An arginine near the end of the target's chain stands out from a run of hydrophobic residues in a β-strand. The target is a pyrroline-5-carboxylate reductase family protein from Staphylococcus aureus, and the binder is a 91-residue minibinder. Plausible as they may be, all structures and binding effects here are computed, not measured.

Target: MKLVFYGAGNMAQAIFTGIINSSNLDANDIYLTNKSNEQALKAFAEKLGVNYSYDDATLLKDADYVFLGTKPHDFDALATRIKPHITKDNCFISIMAGIPIDYIKQQLECQNPVARII

Starting binder: MRRRRRRRRRVRLEIEDARGNRFSLSADIKDNTPETLAEVAAELRRERKRLGIDDPILRLIAAVIIEIFLPEDEDPEEREEAYRFVEEVLR

A model of the two together, with the target as the first chain:
Amino acid sequence: MKLVFYGAGNMAQAIFTGIINSSNLDANDIYLTNKSNEQALKAFAEKLGVNYSYDDATLLKDADYVFLGTKPHDFDALATRIKPHITKDNCFISIMAGIPIDYIKQQLECQNPVARII
Amino acid sequence: MRRRRRRRRRVRLEIEDARGNRFSLSADIKDNTPETLAEVAAELRRERKRLGIDDPILRLIAAVIIEIFLPEDEDPEEREEAYRFVEEVLR
Repeated sequence: MKLVFYGAGNMAQAIFTGIINSSNLDANDIYLTNKSNEQALKAFAEKLGVNYSYDDATLLKDADYVFLGTKPHDFDALATRIKPHITKDNCFISIMAGIPIDYIKQQLECQNPVARII
Repeated sequence: MRRRRRRRRRVRLEIEDARGNRFSLSADIKDNTPETLAEVAAELRRERKRLGIDDPILRLIAAVIIEIFLPEDEDPEEREEAYRFVEEVLR
């Protein structure tokens, strides 16, 4: 099972840290990314023993669950960038405040399953 | 496990499956007890049966709820027991 986290804010960090510490999930199956702060991302990934990448094709290939945890105002740019790399197996899980499922599907231009945690 | 004084938390989940069917659930998390977690897990199980959601996504959703509900400084043994309990209910 492959997990991808777009965004590493405080809530995203609590989620993937808790999952790693409490589950049988292999840290090698977890990928983190962020908008631009590679130094912080690399340090986080090394501390937790997980992967990081800025290559959307690599991130989304064979990804079962894709967490959308960017700031809400950054979502439109993210969606434009990743939509060519979305696969039919991707399930999106949003923790972004104020962005409804209809908007997520519209911007991603996909019929993939979407869950939203509010 | 020590009970902590907490403000009420409401967790809301909205799901759209691959067919476009929409589902929602919400739970008031009044405290961080195993009984309250059991109620949340039972609600997820009922919705899984109704929604046709596959088990891996529900396990991830349950993990998210546990991390929101059980703070990081909670006893690790009680935290692990909460995860085992939720996984058993969701099977």

The binder's first strand pairs with the target strand carrying that arginine, R116, while its second helix lies against target I15, Y65 and I117. Each trial edits the parent, the best design so far. Residues belong to the binder unless marked as the target's.

## Trial 1

Problem: Is E14→Y + I57→V an upgrade over the parent for binding?

Solution: No, it is a predicted downgrade, with no reliable pose. In the parent, strand residue E14 forms a salt bridge with target R116, and helix residue I57 rests against target Y65 and C91. Tyrosine cannot supply that charge, though the smaller valine may also contribute.

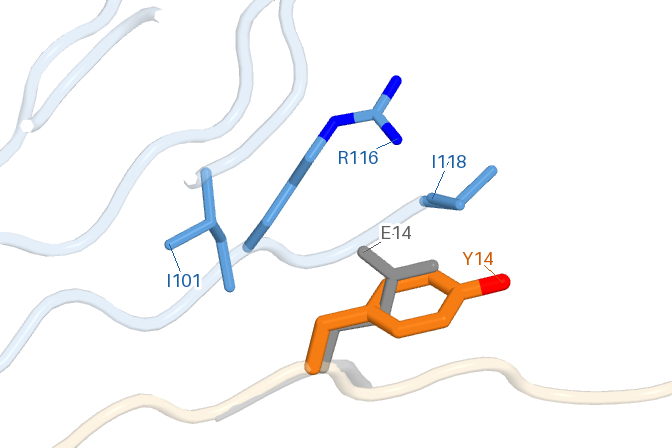
E14→Y near target I101, R116 and I118, with the old side chain gray, the new one orange and target residues blue. Throughout, dashed lines are the polar contacts of just the one model drawn; only those that persist from model to model count as bonds in the text.

## Trial 2

Problem: With L13→I + L60→H + Y83→R, should we expect improvement?

Solution: No, expect no meaningful change. Position 13 remains marginal, H60 keeps target Y65 while trading target L3 for M1, and R83 gives up the third helix's packing against target S22. These shifts appear tolerable together, and the parent stays.

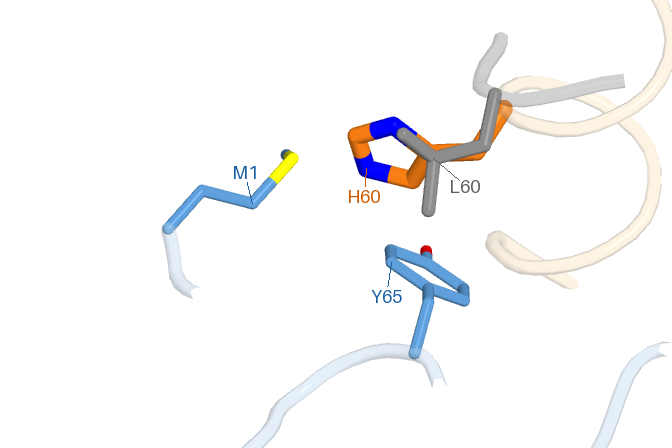
L60→H beside target M1 and Y65, with the old binder laid onto the new pose.

## Trial 3

Problem: How does E67→M + R79→G look for binding?

Solution: Unremarkable, with predicted binding about the same. In the second helix, M67 keeps target G18 but swaps target I15 for S22. Glycine removes R79's hydrogen bond to target S22, a loss methionine may offset. Neither edit is kept.

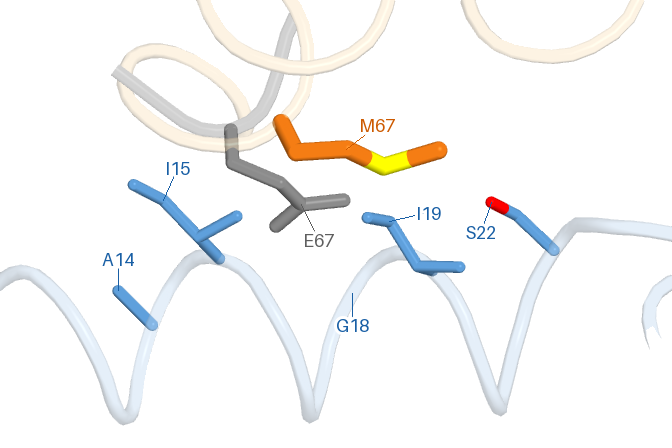
E67→M near target I15, G18 and S22.

## Trial 4

Problem: Would R59→Y + V64→T be a stronger or weaker candidate?

Solution: Much stronger, the prediction says, and it becomes the parent. Y59 only grazes target S22 and S23, while T64 keeps target I117 but leaves target I15. Elsewhere, I15 reaches target A115, I61 meets target I117 and D54 hydrogen-bonds to target Y65, although E14 and R22 lose some packing. The helix may sit better, but neither edit can be credited alone.

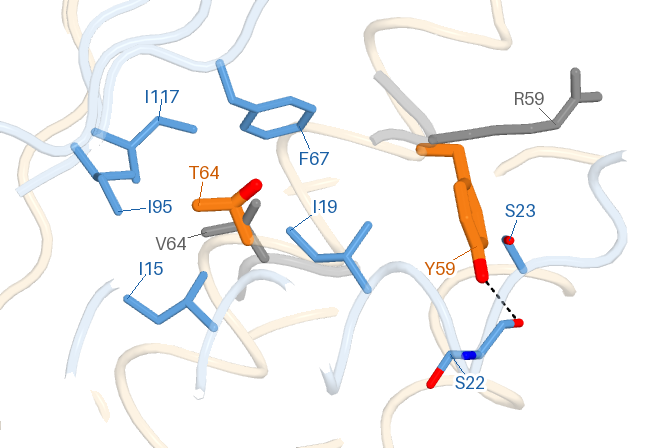
V64→T + R59→Y near target I15, S22, S23 and I117.

## Trial 5

Problem: Would you expect L13→H + D54→N + I57→Q to loosen the binder's hold?

Solution: Yes, the predicted hold loosens greatly, leaving no dependable pose. Loop residue D54 and helix residue I57 both engage target Y65 in the parent. Altering them together may disturb that patch, or histidine may fit poorly in the pairing strand.

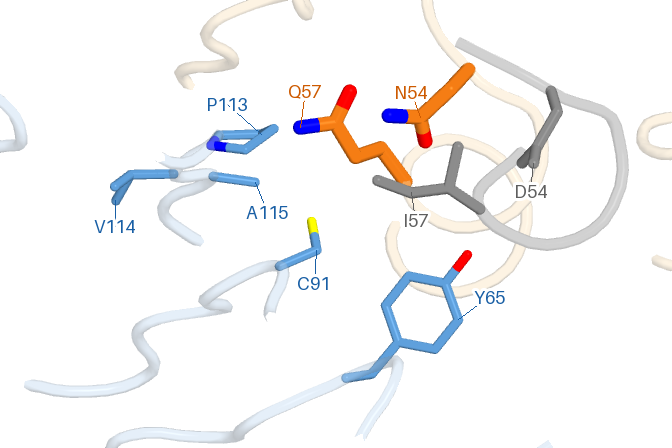
I57→Q + D54→N near target Y65 and C91.

## Trial 6

Problem: Would D17→S + F69→A make the binder better?

Solution: Probably, yes: predicted binding improves, and both edits carry forward. Position 17 just brushes target P113 before and after, and position 69 has no stable target contact. Y59 gains packing on target S23 while A18 loses target P113. These contacts do not explain the gain.

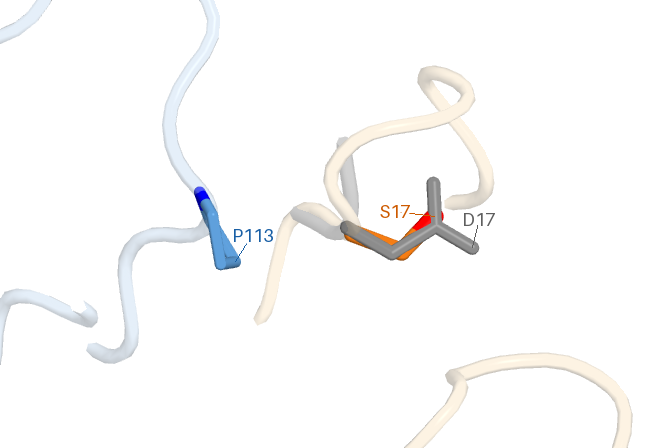
D17→S beside target P113.

## Trial 7

Problem: Is R12→T + Y59→E + I68→K an upgrade?

Solution: No, the model makes it a downgrade. T12 retains the backbone hydrogen bond to target I118 but loses the packing there, and E59 abandons target S22 and S23. K68 reaches target M11, I117 and I118, a hydrophobic setting that probably suits its charge poorly.

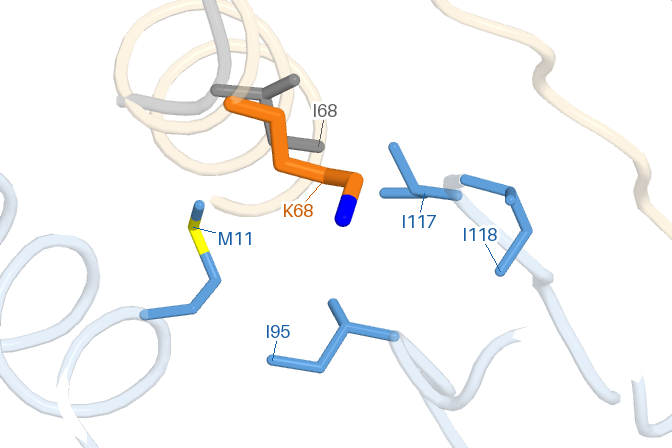
I68→K among target M11, I95, I117 and I118.

## Trial 8

Problem: Should we expect D54→V + I68→V to improve the binder?

Solution: No, expect a steep decline, with no trustworthy pose. Valine cannot reproduce D54's side-chain hydrogen bond to target Y65, and it shortens the helix residue lying against target I117. Either could matter.

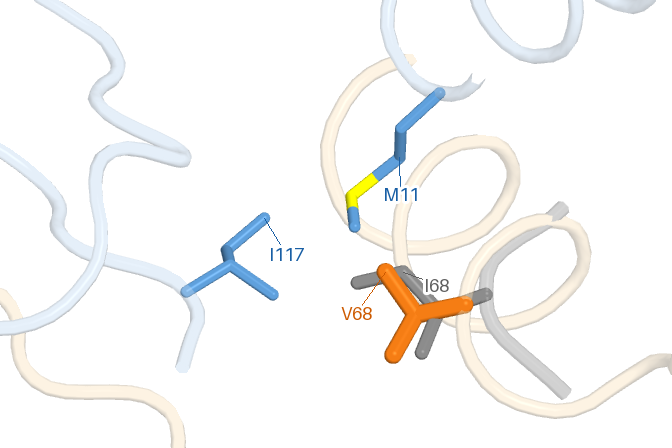
I68→V near target M11 and I117.

## Trial 9

Problem: How does A18→E + I68→P look for binding?

Solution: Very poor; predicted binding deteriorates and the pose is uncertain. Loop residue A18 only skims target Q111 and P113, whereas I68 sits against target I117. Proline tends to break helices, making it a plausible cause, though the added charge may contribute.

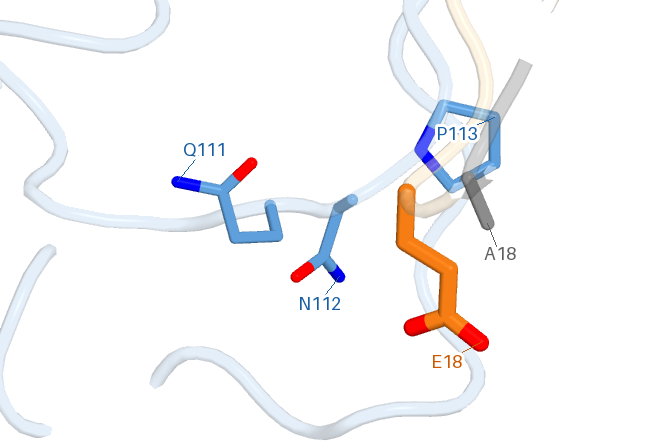
A18→E near target Q111 and P113, with the variant laid onto the earlier pose.

## Trial 10

Problem: Would E16→R + Y83→N be a stronger or weaker candidate?

Solution: Far weaker, it seems, with no convincing modelled pose. Strand residue E16 forms a salt bridge with target K105. Arginine might suit nearby target D102, but would likely repel that lysine. Asparagine also replaces the ring that touches target S22.

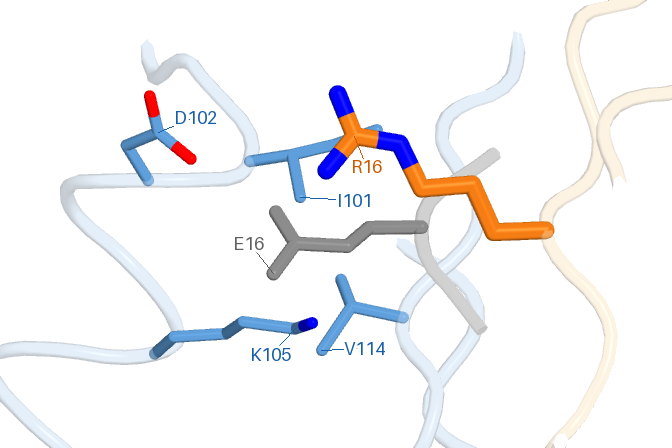
E16→R near target D102 and K105.

## Trial 11

Problem: Would you expect R8→W + S17→F + E67→L to loosen the hold?

Solution: Yes, sharply, and the predicted pose is unreliable. R8 and S17 only graze target I118 and P113 respectively, while E67 lies against target A14, I15 and G18. Since position 67 earlier tolerated methionine, the bulky aromatics or leucine's branching are likelier causes than lost charge.

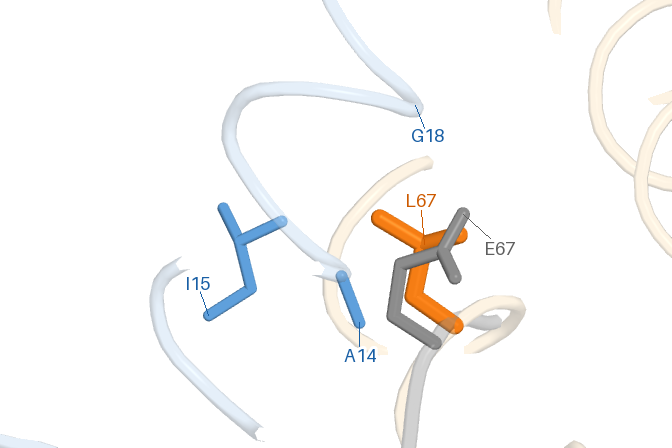
E67→L beside target A14, I15 and G18.

## Trial 12

Problem: Would E14→I + E16→D + E72→N make the binder better?

Solution: Probably not; the prediction is far worse. Backbone pairing survives, and D16 still bridges to target K105, though without packing against it. I14 touches target I101 but forfeits the salt bridge to target R116, and loop position 72 remains unengaged. As in trial 1, losing E14's charge is a reasonable suspect.

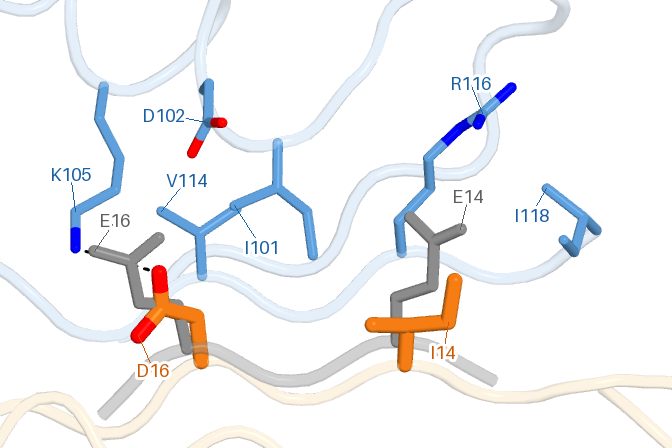
E16→D + E14→I near target I101, K105 and R116.

## Trial 13

Problem: Is P56→A + I57→D + E67→Q an upgrade?

Solution: Yes, a predicted upgrade, and the new parent. A56 withdraws from target Y65, while D57 leaves target I93 and takes over D54's hydrogen bond to that tyrosine. Q67 trades target A14 for I19, T64 also reaches target I19, and I65 replaces I61 against target I117. Together the edits seem to reseat the helix.

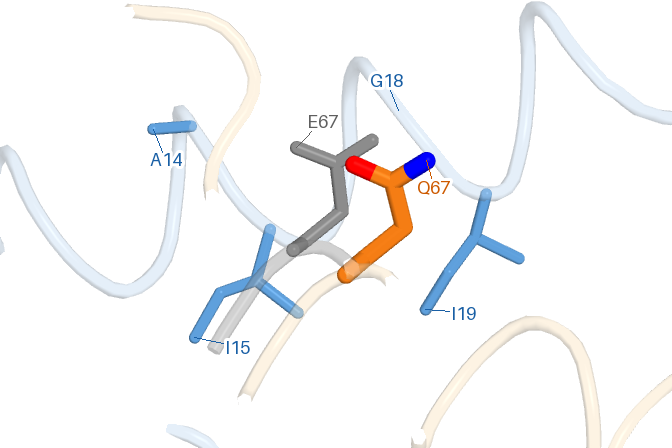
E67→Q near target A14, I15, G18 and I19.

## Trial 14

Problem: If we introduce L13→F + E72→P, should we expect improvement?

Solution: No, expect a large decline and no credible pose. In this parent, L13 touches target I117 and E72 touches target G18. Phenylalanine may crowd the paired strands, or proline may distort the loop.

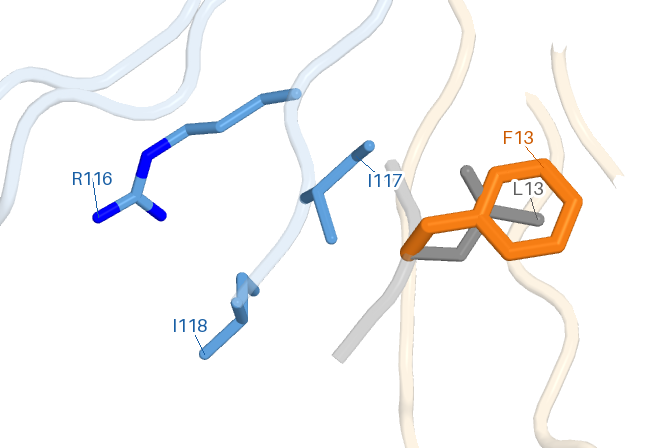
L13→F near target R116, I117 and I118.

## Trial 15

Problem: How does R12→T + I68→V + P71→Y look for binding?

Solution: Very poor in the prediction, despite new contacts. T12 preserves the backbone bond, and V68 retains target I15, I95, I117 and I118. Loop residue Y71 reaches target M11, A14 and I15, and the binder's far end meets target P72, G98 and Y103. E14 loses packing on target R116, and Y83 on target S22, suggesting a less favorable seating.

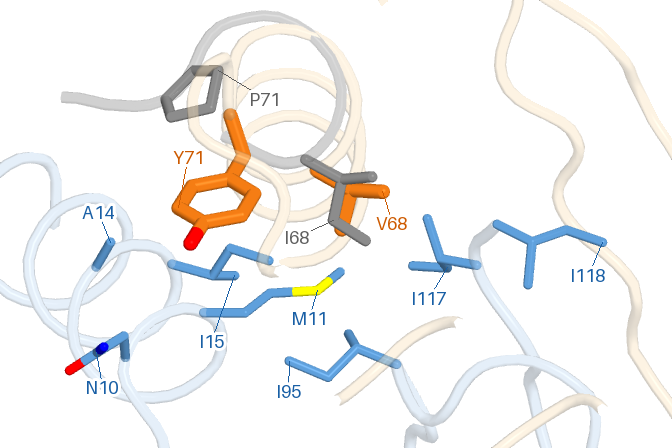
I68→V + P71→Y near target M11, A14, I15 and I117.

## Trial 16

Problem: Would R12→T + I29→V be a stronger or weaker candidate?

Solution: Much weaker, as modelled. T12 still bonds to the backbone of target I118 and removes a like charge near target R116, while loop position 29 stays off the interface. The helix contacts shift, with I68 losing target I95, but they do not clearly explain the drop. R12→T accompanies a decline each time, though never alone.

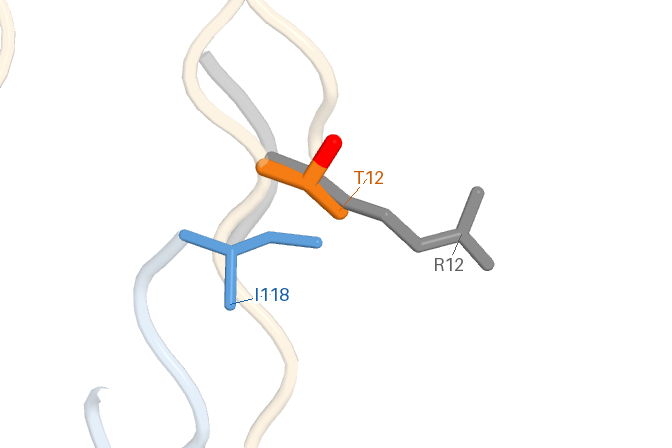
R12→T beside target I118.

## Trial 17

Problem: Would you expect S26→V + G52→R to loosen the hold?

Solution: Yes, it is predicted to loosen considerably. Neither position, in the second strand and a loop respectively, steadily contacts the target before or after. Yet packing is lost between E14 and target R116, L60 and target F67, and I68 and target I95. The effect is presumably indirect, perhaps through lost glycine flexibility.

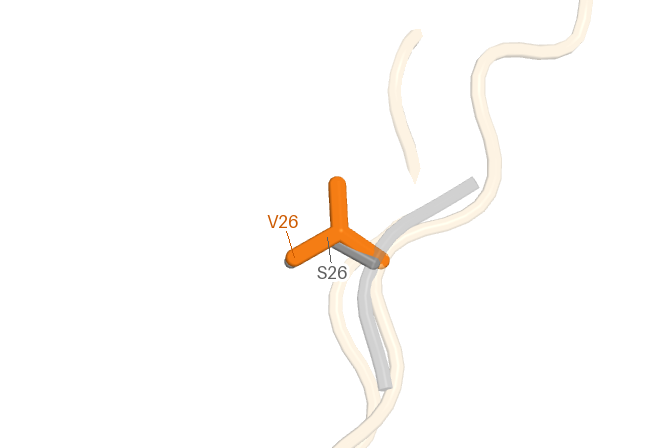
S26→V, with no target residue close enough to draw.

## What the target wants

The best design comes from trial 13 and carries D17→S + P56→A + I57→D + R59→Y + V64→T + E67→Q + F69→A. Its interface is confidently modelled, and its predicted binding is far better than the starting binder's.

Final binder: MRRRRRRRRRVRLEIESARGNRFSLSADIKDNTPETLAEVAAELRRERKRLGIDDADLYLIAATIIQIALPEDEDPEEREEAYRFVEEVLR

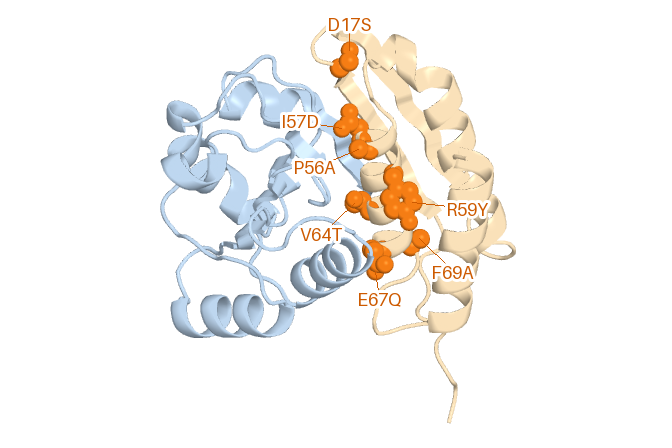
The final complex, with the target pale blue, the binder pale orange and side chains that differ from the start as orange spheres.

The predictions favor a strand whose positions 12, 14 and 16 pair with the backbone of target I118, R116 and V114. Glutamates at 14 and 16 complement target R116 and K105, and R22 complements target D102.

Along the helix, they favor hydrophobic L60, I65 and I68, with compact T64, against the surface formed by target I15, I19, F67, I93, I95 and I117. Polar residues suit the margins, with D57 hydrogen-bonding to target Y65 and Q67 lying by target G18.

Because edits come in groups, individual cautions are tentative. The predictions argue against replacing the strand glutamates or R12, against lysine, proline or valine at 68, and against rings at 13. They also discourage assuming that extra contacts help, or that positions away from the interface are free to change.